# Antibody variants against a charged helix-and-loop site on a bacterial regulator

A surface crowded with acidic and basic side chains is a difficult site for an antibody. Each polar group that loses contact with water needs a new partner, a charge placed to attract one residue may repel its neighbor, and there is little nonpolar area to bury. The target here, a putative transcriptional regulator from Pseudomonadota (possibly one domain of it), presents such a surface across its helices and loops. All structures and binding effects below are model predictions, and experiments might show something different.

Target sequence: MDKVTLQTKLGTAVRERRQALEYSQDTFADAIGMHRAYYSAIERGERNVTLATLAKVAEGLDMPIAALMAQAKL

Starting antibody Fv: VH: QVQLVQSGAEVKKPGASVKVSCKASGYTFTYYPMHWVRQAPGQGLEWMGRIGLLYGTTKYAPRLQDRVTMTRDTSTSTVYMELSSLRSEDTAVYYCARHPGSTPSYWGQGTTVTVSS VL: DVVMTQSPLSLPVTLGQPASISCKSSQSLVDSDGERNLNWFQQRPGQSPRRLIYEASNRISGVPDRFSGSGSGTDFTLKISRVEAEDVGVYYCMQRGDDSFTFGQGTRLEIK

Modelled complex:
């Protein structure tokens, strides 16, 4: 699976979970201490995130990394 | 069937506390946060807060945060909302609700809490 | 805190006629990617509320197409193209643009 497909699948799963929590994109980024533009790029699949960044996002989503990856079909 | 079944009506005196339960079935309990919304007689809806059910992470409405506590018991698929230092203006129907973003929401049947002196 | 103001608060309508409900917020509800953080709910008499519209204009599955939402920024509108008897109830807008949810006061729709 190429890098673009991985990033897109992860970004889609992150967006879907955030929406299920009823966070706006900007308020979620603020809540996890992440720059809004950087977070927005994650949801669009434009960033190859580190494990540390992924862990920060997953914690904010109230979801284990393993479950988030499964939702992303990874 | 997704179902959210709440505990029964409560009558309380001012200064007491109330704890309302909401038992979920028909889906994986920890996949969705639970919200609490109340409605005073003849009034509109007021969001009270939410709880993420995997880690127990809470966010409360600023107006209520000093008096509201939300907890869950994953072994019984039950969410609890406790409101302390009750006042007459806390008389309301209290709803639990699951609000996934783009999908249909599910609401409990409501729990009437009456605070009277 | 984001304040949500609905108008009118009472809306008597003749069956088959259109209805329009306004919702105004004290702050913009539009995100960096253009998401509009505004929902519409309906509460029929004696029932729990249900969501009709998410992200200002998207109908929830099962909501009739006579319901439509529009608007951006601070001004939002719910329209019912032809009111039916089953549409009686109270309609609420709700914002999620800050870290908490705020409902409007509600608009009571009645058949006159």
């Amino acid at each position: 699976m190429d890098k673009v497909t991985l990033q897109t699948k992860l970004g889609t799963a992150v967006r879907e979970r955030r929406q299920a929590l009823e966070y706006s994109q900007d308020t979620f980024a603020d809540a996890i201490g992440m720059h809004r533009a950087y977070y927005s790029a994650i949801e669009r699949g434009e960033r190859n995130v580190t494990l540390a960044t992924l862990a920060k996002v997953a914690e904010g989503l109230d979801m284990p990394i393993a479950a988030l990856m499964a939702q992303a079909k990874l | 069937q997704v179902q959210l079944v709440q505990s029964g009506a409560e009558v309380k005196k001012p200064g007491a506390s109330v704890k309302v339960s909401c038992k979920a079935s028909g889906y994986t309990f920890t996949y969705y946060p639970m919200h609490w919304v109340r409605q005073a007689p003849g009034q509109g809806l007021e969001w009270m807060g939410r709880i993420g059910l995997l880690y127990g992470t809470t966010k409360y409405a600023p107006r209520l945060q000093d008096r509201v506590t939300m907890t869950r018991d994953t072994s019984t698929s039950t969410v609890y909302m406790e409101l302390s230092s009750l006042r007459s203006e806390d008389t309301a129907v209290y709803y639990c609700a699951r609000h996934p973003g783009s999908t249909p929401s599910y609401w409990g049947q409501g729990t009437t809490v009456t605070v009277s002196s | 805190d984001v304040v949500m103001t609905q108008s009118p608060l009472s809306l008597p309508v003749t069956l088959g006629q259109p209805a329009s409900i306004s919702c105004k917020s004290s702050q913009s509800l539009v995100d960096s990617d253009g998401e509009r953080n505004l929902n519409w709910f309906q509460q029929r008499p004696g029932q729990s509320p249900r969501r009709l519209i998410y992200e200002a204009s998207n109908r929830i599955s099962g909501v009739p197409d006579r319901f439509s939402g529009s608007g951006s920024g601070t001004d939002f509108t719910l329209k019912i193209s032809r009111v039916e008897a089953e549409d009686v109830g109270v309609y609420y807008c709700m914002q999620r643009g800050d870290d908490s949810f705020t409902f409007g006061q509600g608009t009571r729709l009645e058949i006159k």

The prefixes H: and L: mark the antibody's heavy and light chains, and residues without a prefix belong to the target. Numbering is sequential along each chain. Each mutant is made from, and compared with, the baseline, meaning the best design up to that point.

## CDR-H2 and the D62 loop

The first mutant is H:L54K + L:N37S. In CDR-H2, H:L54 lies against D62, M63 and P64 and hydrogen-bonds to D62 through its backbone, while L:N37 in CDR-L1 rests on S24. Predicted binding is reduced, and the starting design remains the baseline. The mutant cannot be placed reliably on the target, so its contacts are unknown and neither change can be singled out.

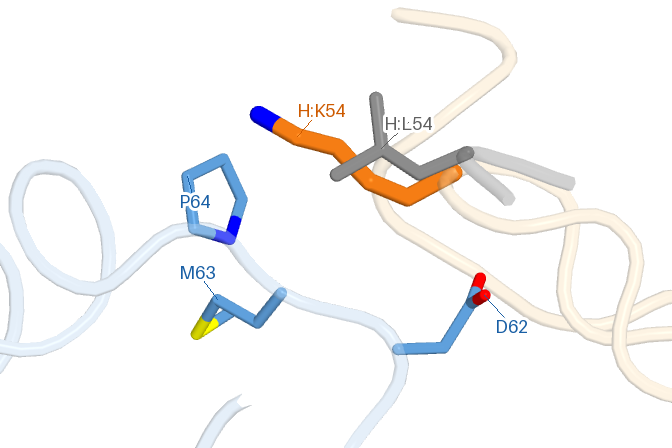
H:L54K is overlaid on the earlier design's pose beside D62, M63 and P64, with the old side chain gray, the new one orange and target residues blue. The close-ups each come from a single predicted structure, whose polar contacts are dashed; the text follows the consensus of the predictions, so the two can differ.

H:L54Y replaces the same leucine, on D62, M63 and P64, with an aromatic residue. Predicted binding is greatly improved, and this mutant becomes the baseline. The tyrosine keeps the leucine's contacts and also reaches A67. Nearby, H:T57 gains packing and a backbone hydrogen bond with D62, while L:D33 gains contact with S40 and loses a salt bridge to R15. The larger ring probably covers this relatively nonpolar patch more fully and helps seat the loop around D62.

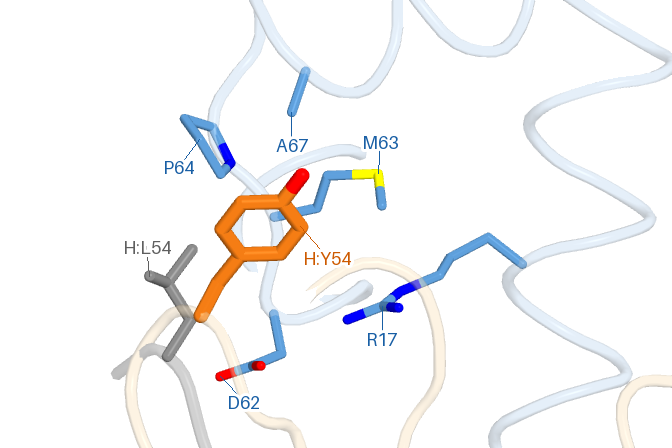
H:L54Y is shown with R17, D62, M63, P64 and A67.

## The heavy and light loops along E16 to E22

In CDR-L3, L:F101H changes a phenylalanine that lies against E22. The mutant scores above the baseline and is carried forward. Histidine preserves the packing and adds a hydrogen bond to the E22 backbone. Elsewhere, H:K59 meets Y23 and H:S102 hydrogen-bonds to E16. The likely advantage is a ring that can satisfy a polar backbone group, which phenylalanine cannot do.

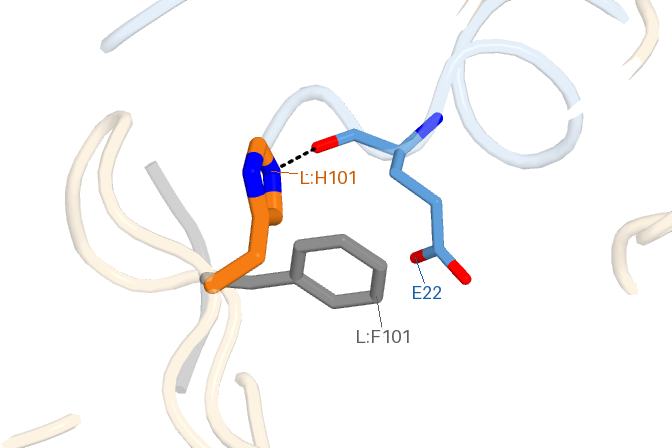
L:F101H is shown beside E22.

H:P100L alters a CDR-H3 proline that only grazes A20. Predicted binding is essentially unchanged, so the proline stays. Leucine finds no lasting contact with the target, which suggests that its added nonpolar surface goes unused.

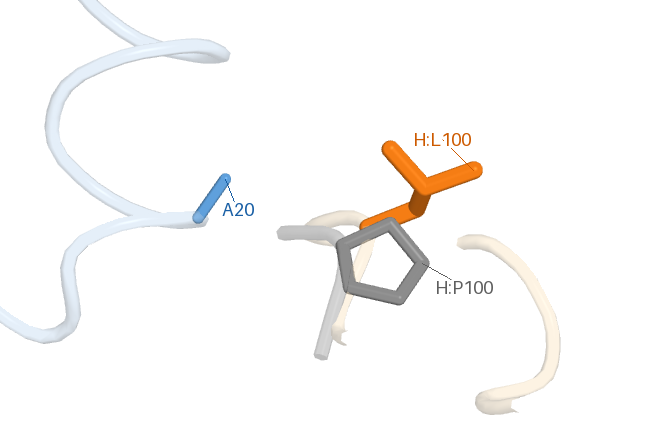
H:P100L is shown near A20.

H:P33E + H:S102Y changes a CDR-H1 proline resting on A20 and L21, along with a CDR-H3 serine that hydrogen-bonds to E16 through both backbone and side chain. The pair scores below the baseline and is dropped. H:E33 keeps the packing and forms a salt bridge with R17. H:Y102 hydrogen-bonds to R15 and lies against E16, but both bonds to E16 disappear, and H:Y54 loses A67. These losses, or the cost of putting a charge against nonpolar residues, may outweigh the new polar contacts.

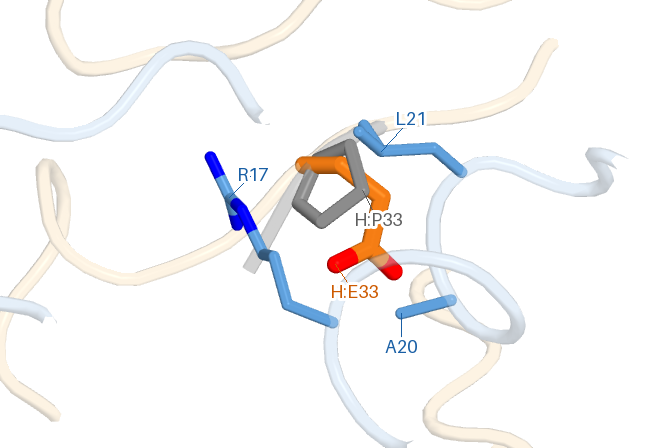
H:P33E is shown with R17, A20 and L21.

In H:H99G + H:P100G, glycines replace a histidine that hydrogen-bonds to E22 and the proline at the edge of A20. Predicted binding is improved, and both changes enter the baseline. H:G99 only brushes A20, and H:G100 is similarly marginal at Q19 and A20, so direct contacts do not explain the gain. A less bulky, more flexible CDR-H3 may settle more easily against the helix.

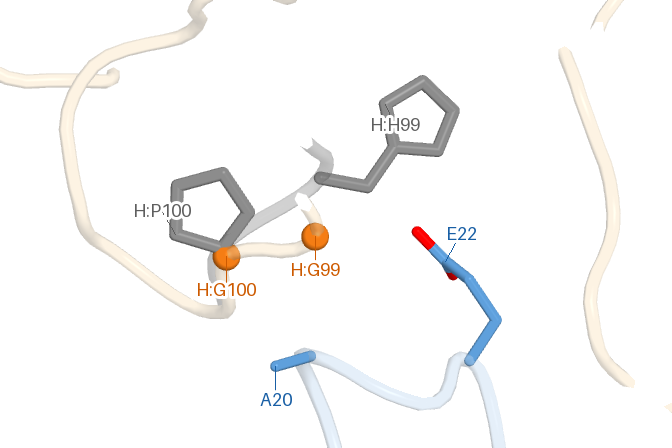
H:H99G + H:P100G is shown with A20 and E22.

## CDR-H2 together with the CDR3 loops

H:Y54I + L:H101F changes the tyrosine spanning D62, M63, P64 and A67 and the histidine bonded to the E22 backbone. This mutant scores far below the baseline, which is retained. Isoleucine keeps the backbone bond to D62 but packs only against M63 and P64, and H:G56 loses its own backbone bond to D62. Phenylalanine touches E22 without a hydrogen bond. Both changes probably contribute, since each removes a residue that was favored when introduced alone.

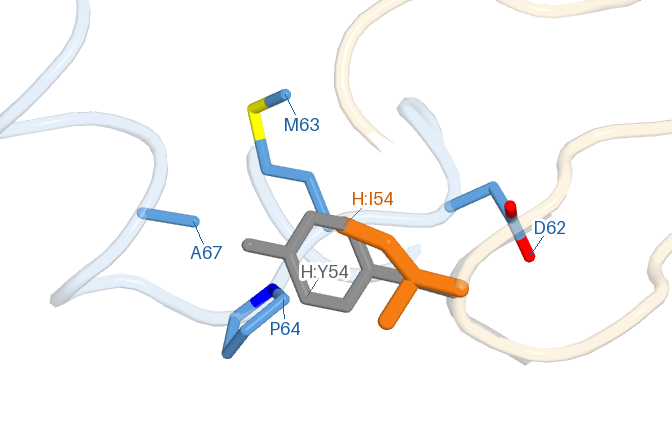
H:Y54I is shown against D62, M63, P64 and A67.

H:Y54L + H:S102N replaces that same tyrosine and the serine bonded to E16. Predicted binding is sharply reduced, and neither change is kept. Leucine falls short of A67, and the backbone bonds to D62 from heavy-chain positions 54, 56 and 57 are lost, as is the contact of H:Y31 with Q71. Asparagine merely skims E16 and Q19. Given the earlier direct comparison of leucine and tyrosine, H:Y54L likely accounts for much of the drop.

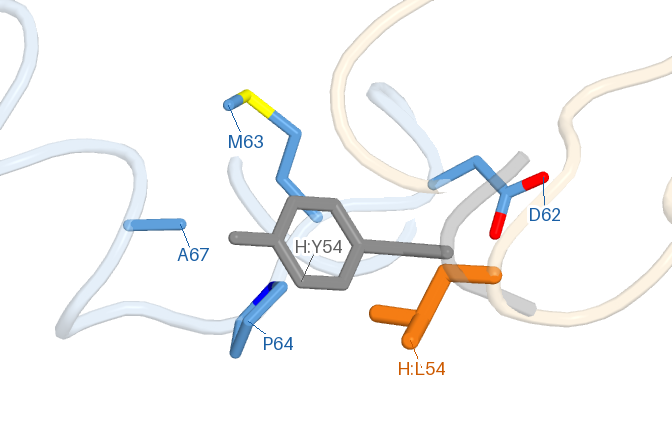
H:Y54L is shown against D62, M63, P64 and A67.

## CDR-L1, CDR-L3 and CDR-H3 at the acidic residues

The next mutant is L:D31H + L:H101R. L:D31 packs against Q25 and D26 and hydrogen-bonds to their backbone, which puts its negative charge close to that of D26. L:H101 contacts E22 and bonds to its backbone. Predicted binding is about unchanged, and the baseline stands. H-bonding shifts at both sites: L:H31 bonds to D26 while resting on Q25, and L:R101 bonds to the backbone of L21 and E22. The framework residue L:R51, however, loses its salt bridge to E22, so gains and losses may cancel.

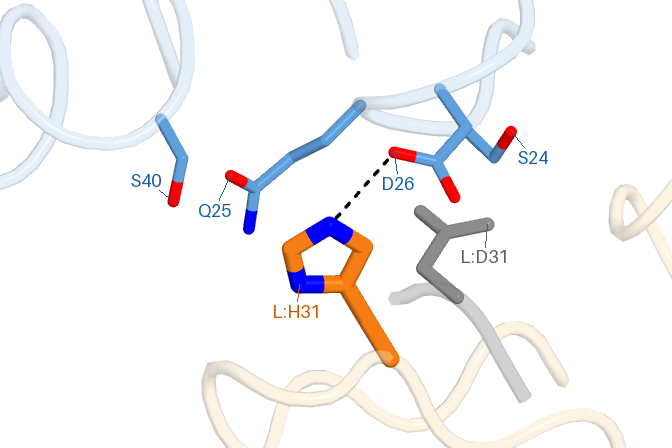
L:D31H is shown with S24, Q25, D26 and S40.

H:S102K puts a positive charge in place of the serine that hydrogen-bonds to E16. It scores level with the baseline and is not adopted. Lysine lies along E16 and forms a salt bridge with it, apparently an even trade for the serine's hydrogen bonds.

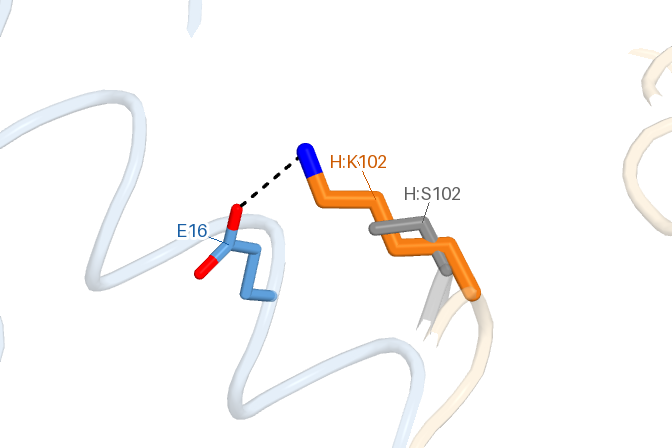
H:S102K is shown beside E16.

H:G100F + H:S102V places nonpolar side chains at the glycine bordering Q19 and A20 and at the serine paired with E16. With these changes predicted binding is reduced, so both are discarded. Phenylalanine makes only glancing contact with E16 and A20, and valine with Q19, while H:Y31 loses Q71. Losing the polar partner for E16 is a plausible cause, although bulk at H:100 may also hinder the loop.

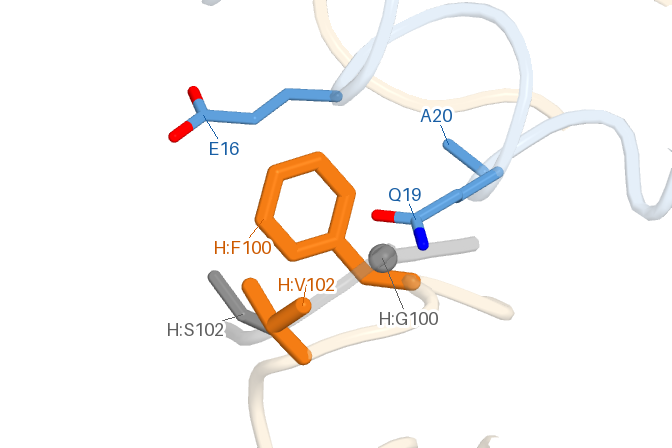
H:G100F + H:S102V is shown with E16, Q19 and A20.

## CDR-H1 and the light-chain acidic residues

H:Y31D + L:D31G changes the first CDR of each chain. H:Y31 touches Q71 and bonds to R17 through its backbone, and L:D31 holds the backbone of Q25 and D26, close to the D26 charge. The mutant scores above the baseline and replaces it. H:D31 keeps the backbone bond to R17, and L:G31 has little contact with D26. L:E35 gains a hydrogen bond to the Q25 backbone, giving up both a salt bridge to R15 and a close approach to the like-charged E43.

Relief of repulsion between acids may explain the gain. However, L:D31H also removed that charge, with no net benefit in its own pairing, so the room left by glycine or the heavy-chain change could matter as much.

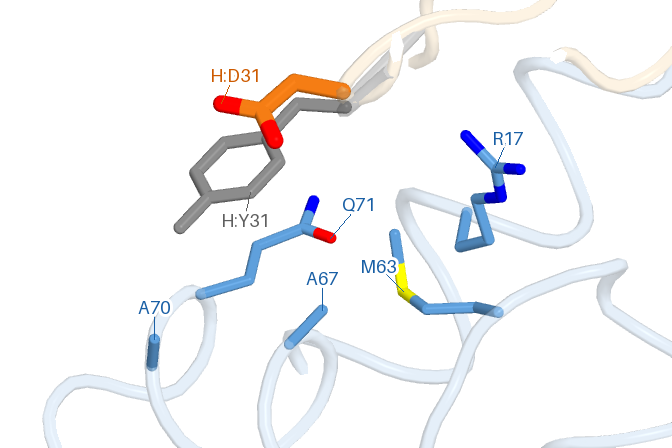
H:Y31D is shown with R17, M63, A67, A70 and Q71.

H:T30Q lengthens a residue that scarcely reaches R17. Predicted binding is effectively unchanged, and threonine is retained. Glutamine is just as peripheral, consistent with a position that contributes little to the interface.

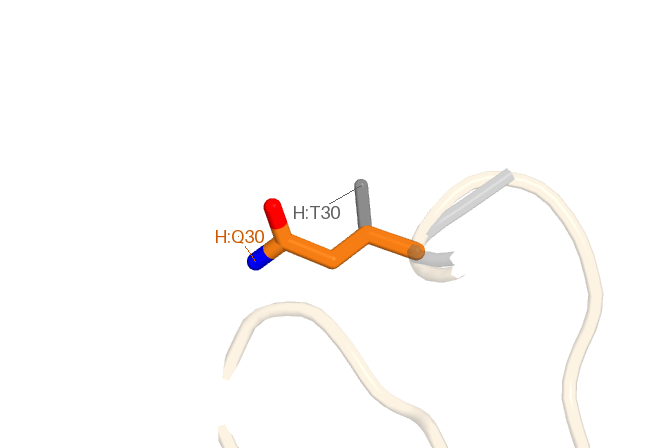
H:T30Q is shown, with no target residue close enough to be drawn.

H:H35M replaces a histidine that hydrogen-bonds to the A20 backbone and lies against L21 and E22. The mutant scores about the same as the baseline and is set aside. Methionine keeps only the E22 contact, but H:W47 and H:R50 now also touch E22, and H:K59 bonds to its backbone. These neighbors may compensate for the missing histidine.

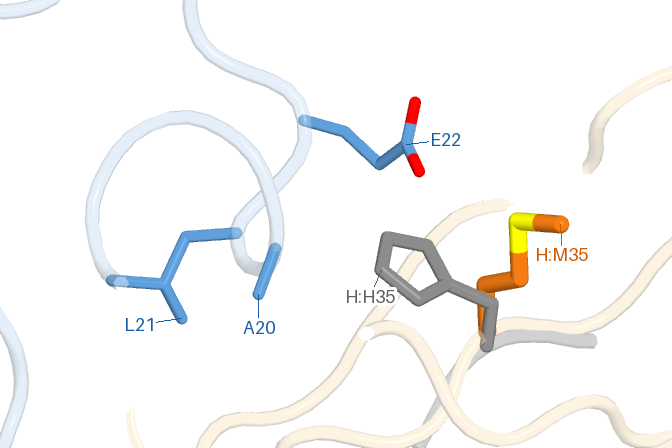
H:H35M is shown with A20, L21 and E22.

L:E35D + L:E55D shortens two acidic side chains. L:E35 forms a salt bridge with R18 and both packs and hydrogen-bonds at Q25, while L:E55 in CDR-L2 bonds to Q19. Predicted binding is roughly unchanged, and the glutamates stay. Both aspartates form salt bridges with R15, and L:D55 keeps the bond to Q19. The neighboring target arginines seem to offer alternative partners for acids of either length.

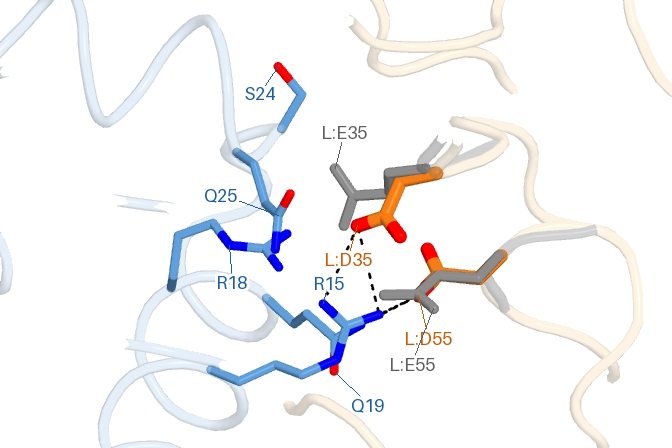
L:E35D + L:E55D is shown with R15, R18, Q19, S24 and Q25.

## The whole interface

The best design in the series carries H:Y31D + H:L54Y + H:H99G + H:P100G + L:D31G + L:F101H. It scores far above the starting design in predicted binding, and its interface is modelled with confidence.

Final sequence: VH: QVQLVQSGAEVKKPGASVKVSCKASGYTFTDYPMHWVRQAPGQGLEWMGRIGLYYGTTKYAPRLQDRVTMTRDTSTSTVYMELSSLRSEDTAVYYCARGGGSTPSYWGQGTTVTVSS VL: DVVMTQSPLSLPVTLGQPASISCKSSQSLVGSDGERNLNWFQQRPGQSPRRLIYEASNRISGVPDRFSGSGSGTDFTLKISRVEAEDVGVYYCMQRGDDSHTFGQGTRLEIK

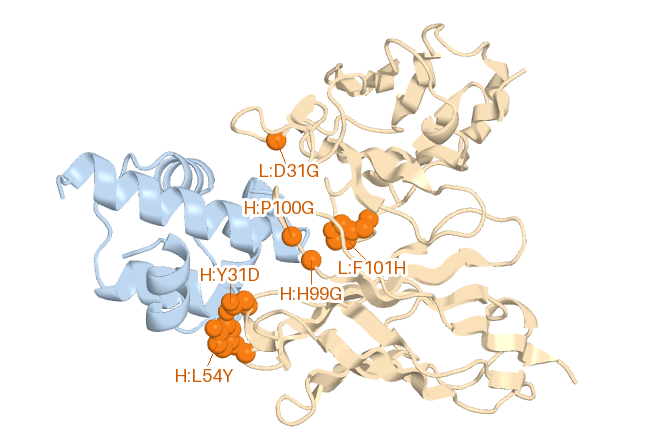
The final complex is shown with the target pale blue, the antibody pale orange and the side chains that differ from the start as orange spheres.

The predictions most strongly favor tyrosine at H:54, where it covers D62, M63, P64 and A67 while the backbone from H:53 to H:57 hydrogen-bonds to D62. Around E22, they favor a hydrogen-bond donor at L:101, with histidine the best supported, alongside the salt bridges from L:R51 and L:R96, which were not varied. E16 appears best served by serine or lysine at H:102. The favored design also keeps proline at H:33 against A20 and L21, and acids at L:35 and L:55 facing R18 and Q19.

Glycines at H:99 and H:100 are favored as a pair, as is aspartate at H:31 with glycine at L:31. The predictions argue against leucine at H:54 and phenylalanine at L:101. Less directly, because the evidence comes from paired changes, they disfavor lysine or isoleucine at H:54, an H:102 residue that offers E16 neither a hydrogen bond nor a salt bridge, and possibly an acid beside D26. Larger side chains at the peripheral positions H:30 and H:100 bring no predicted benefit in the mutants tested.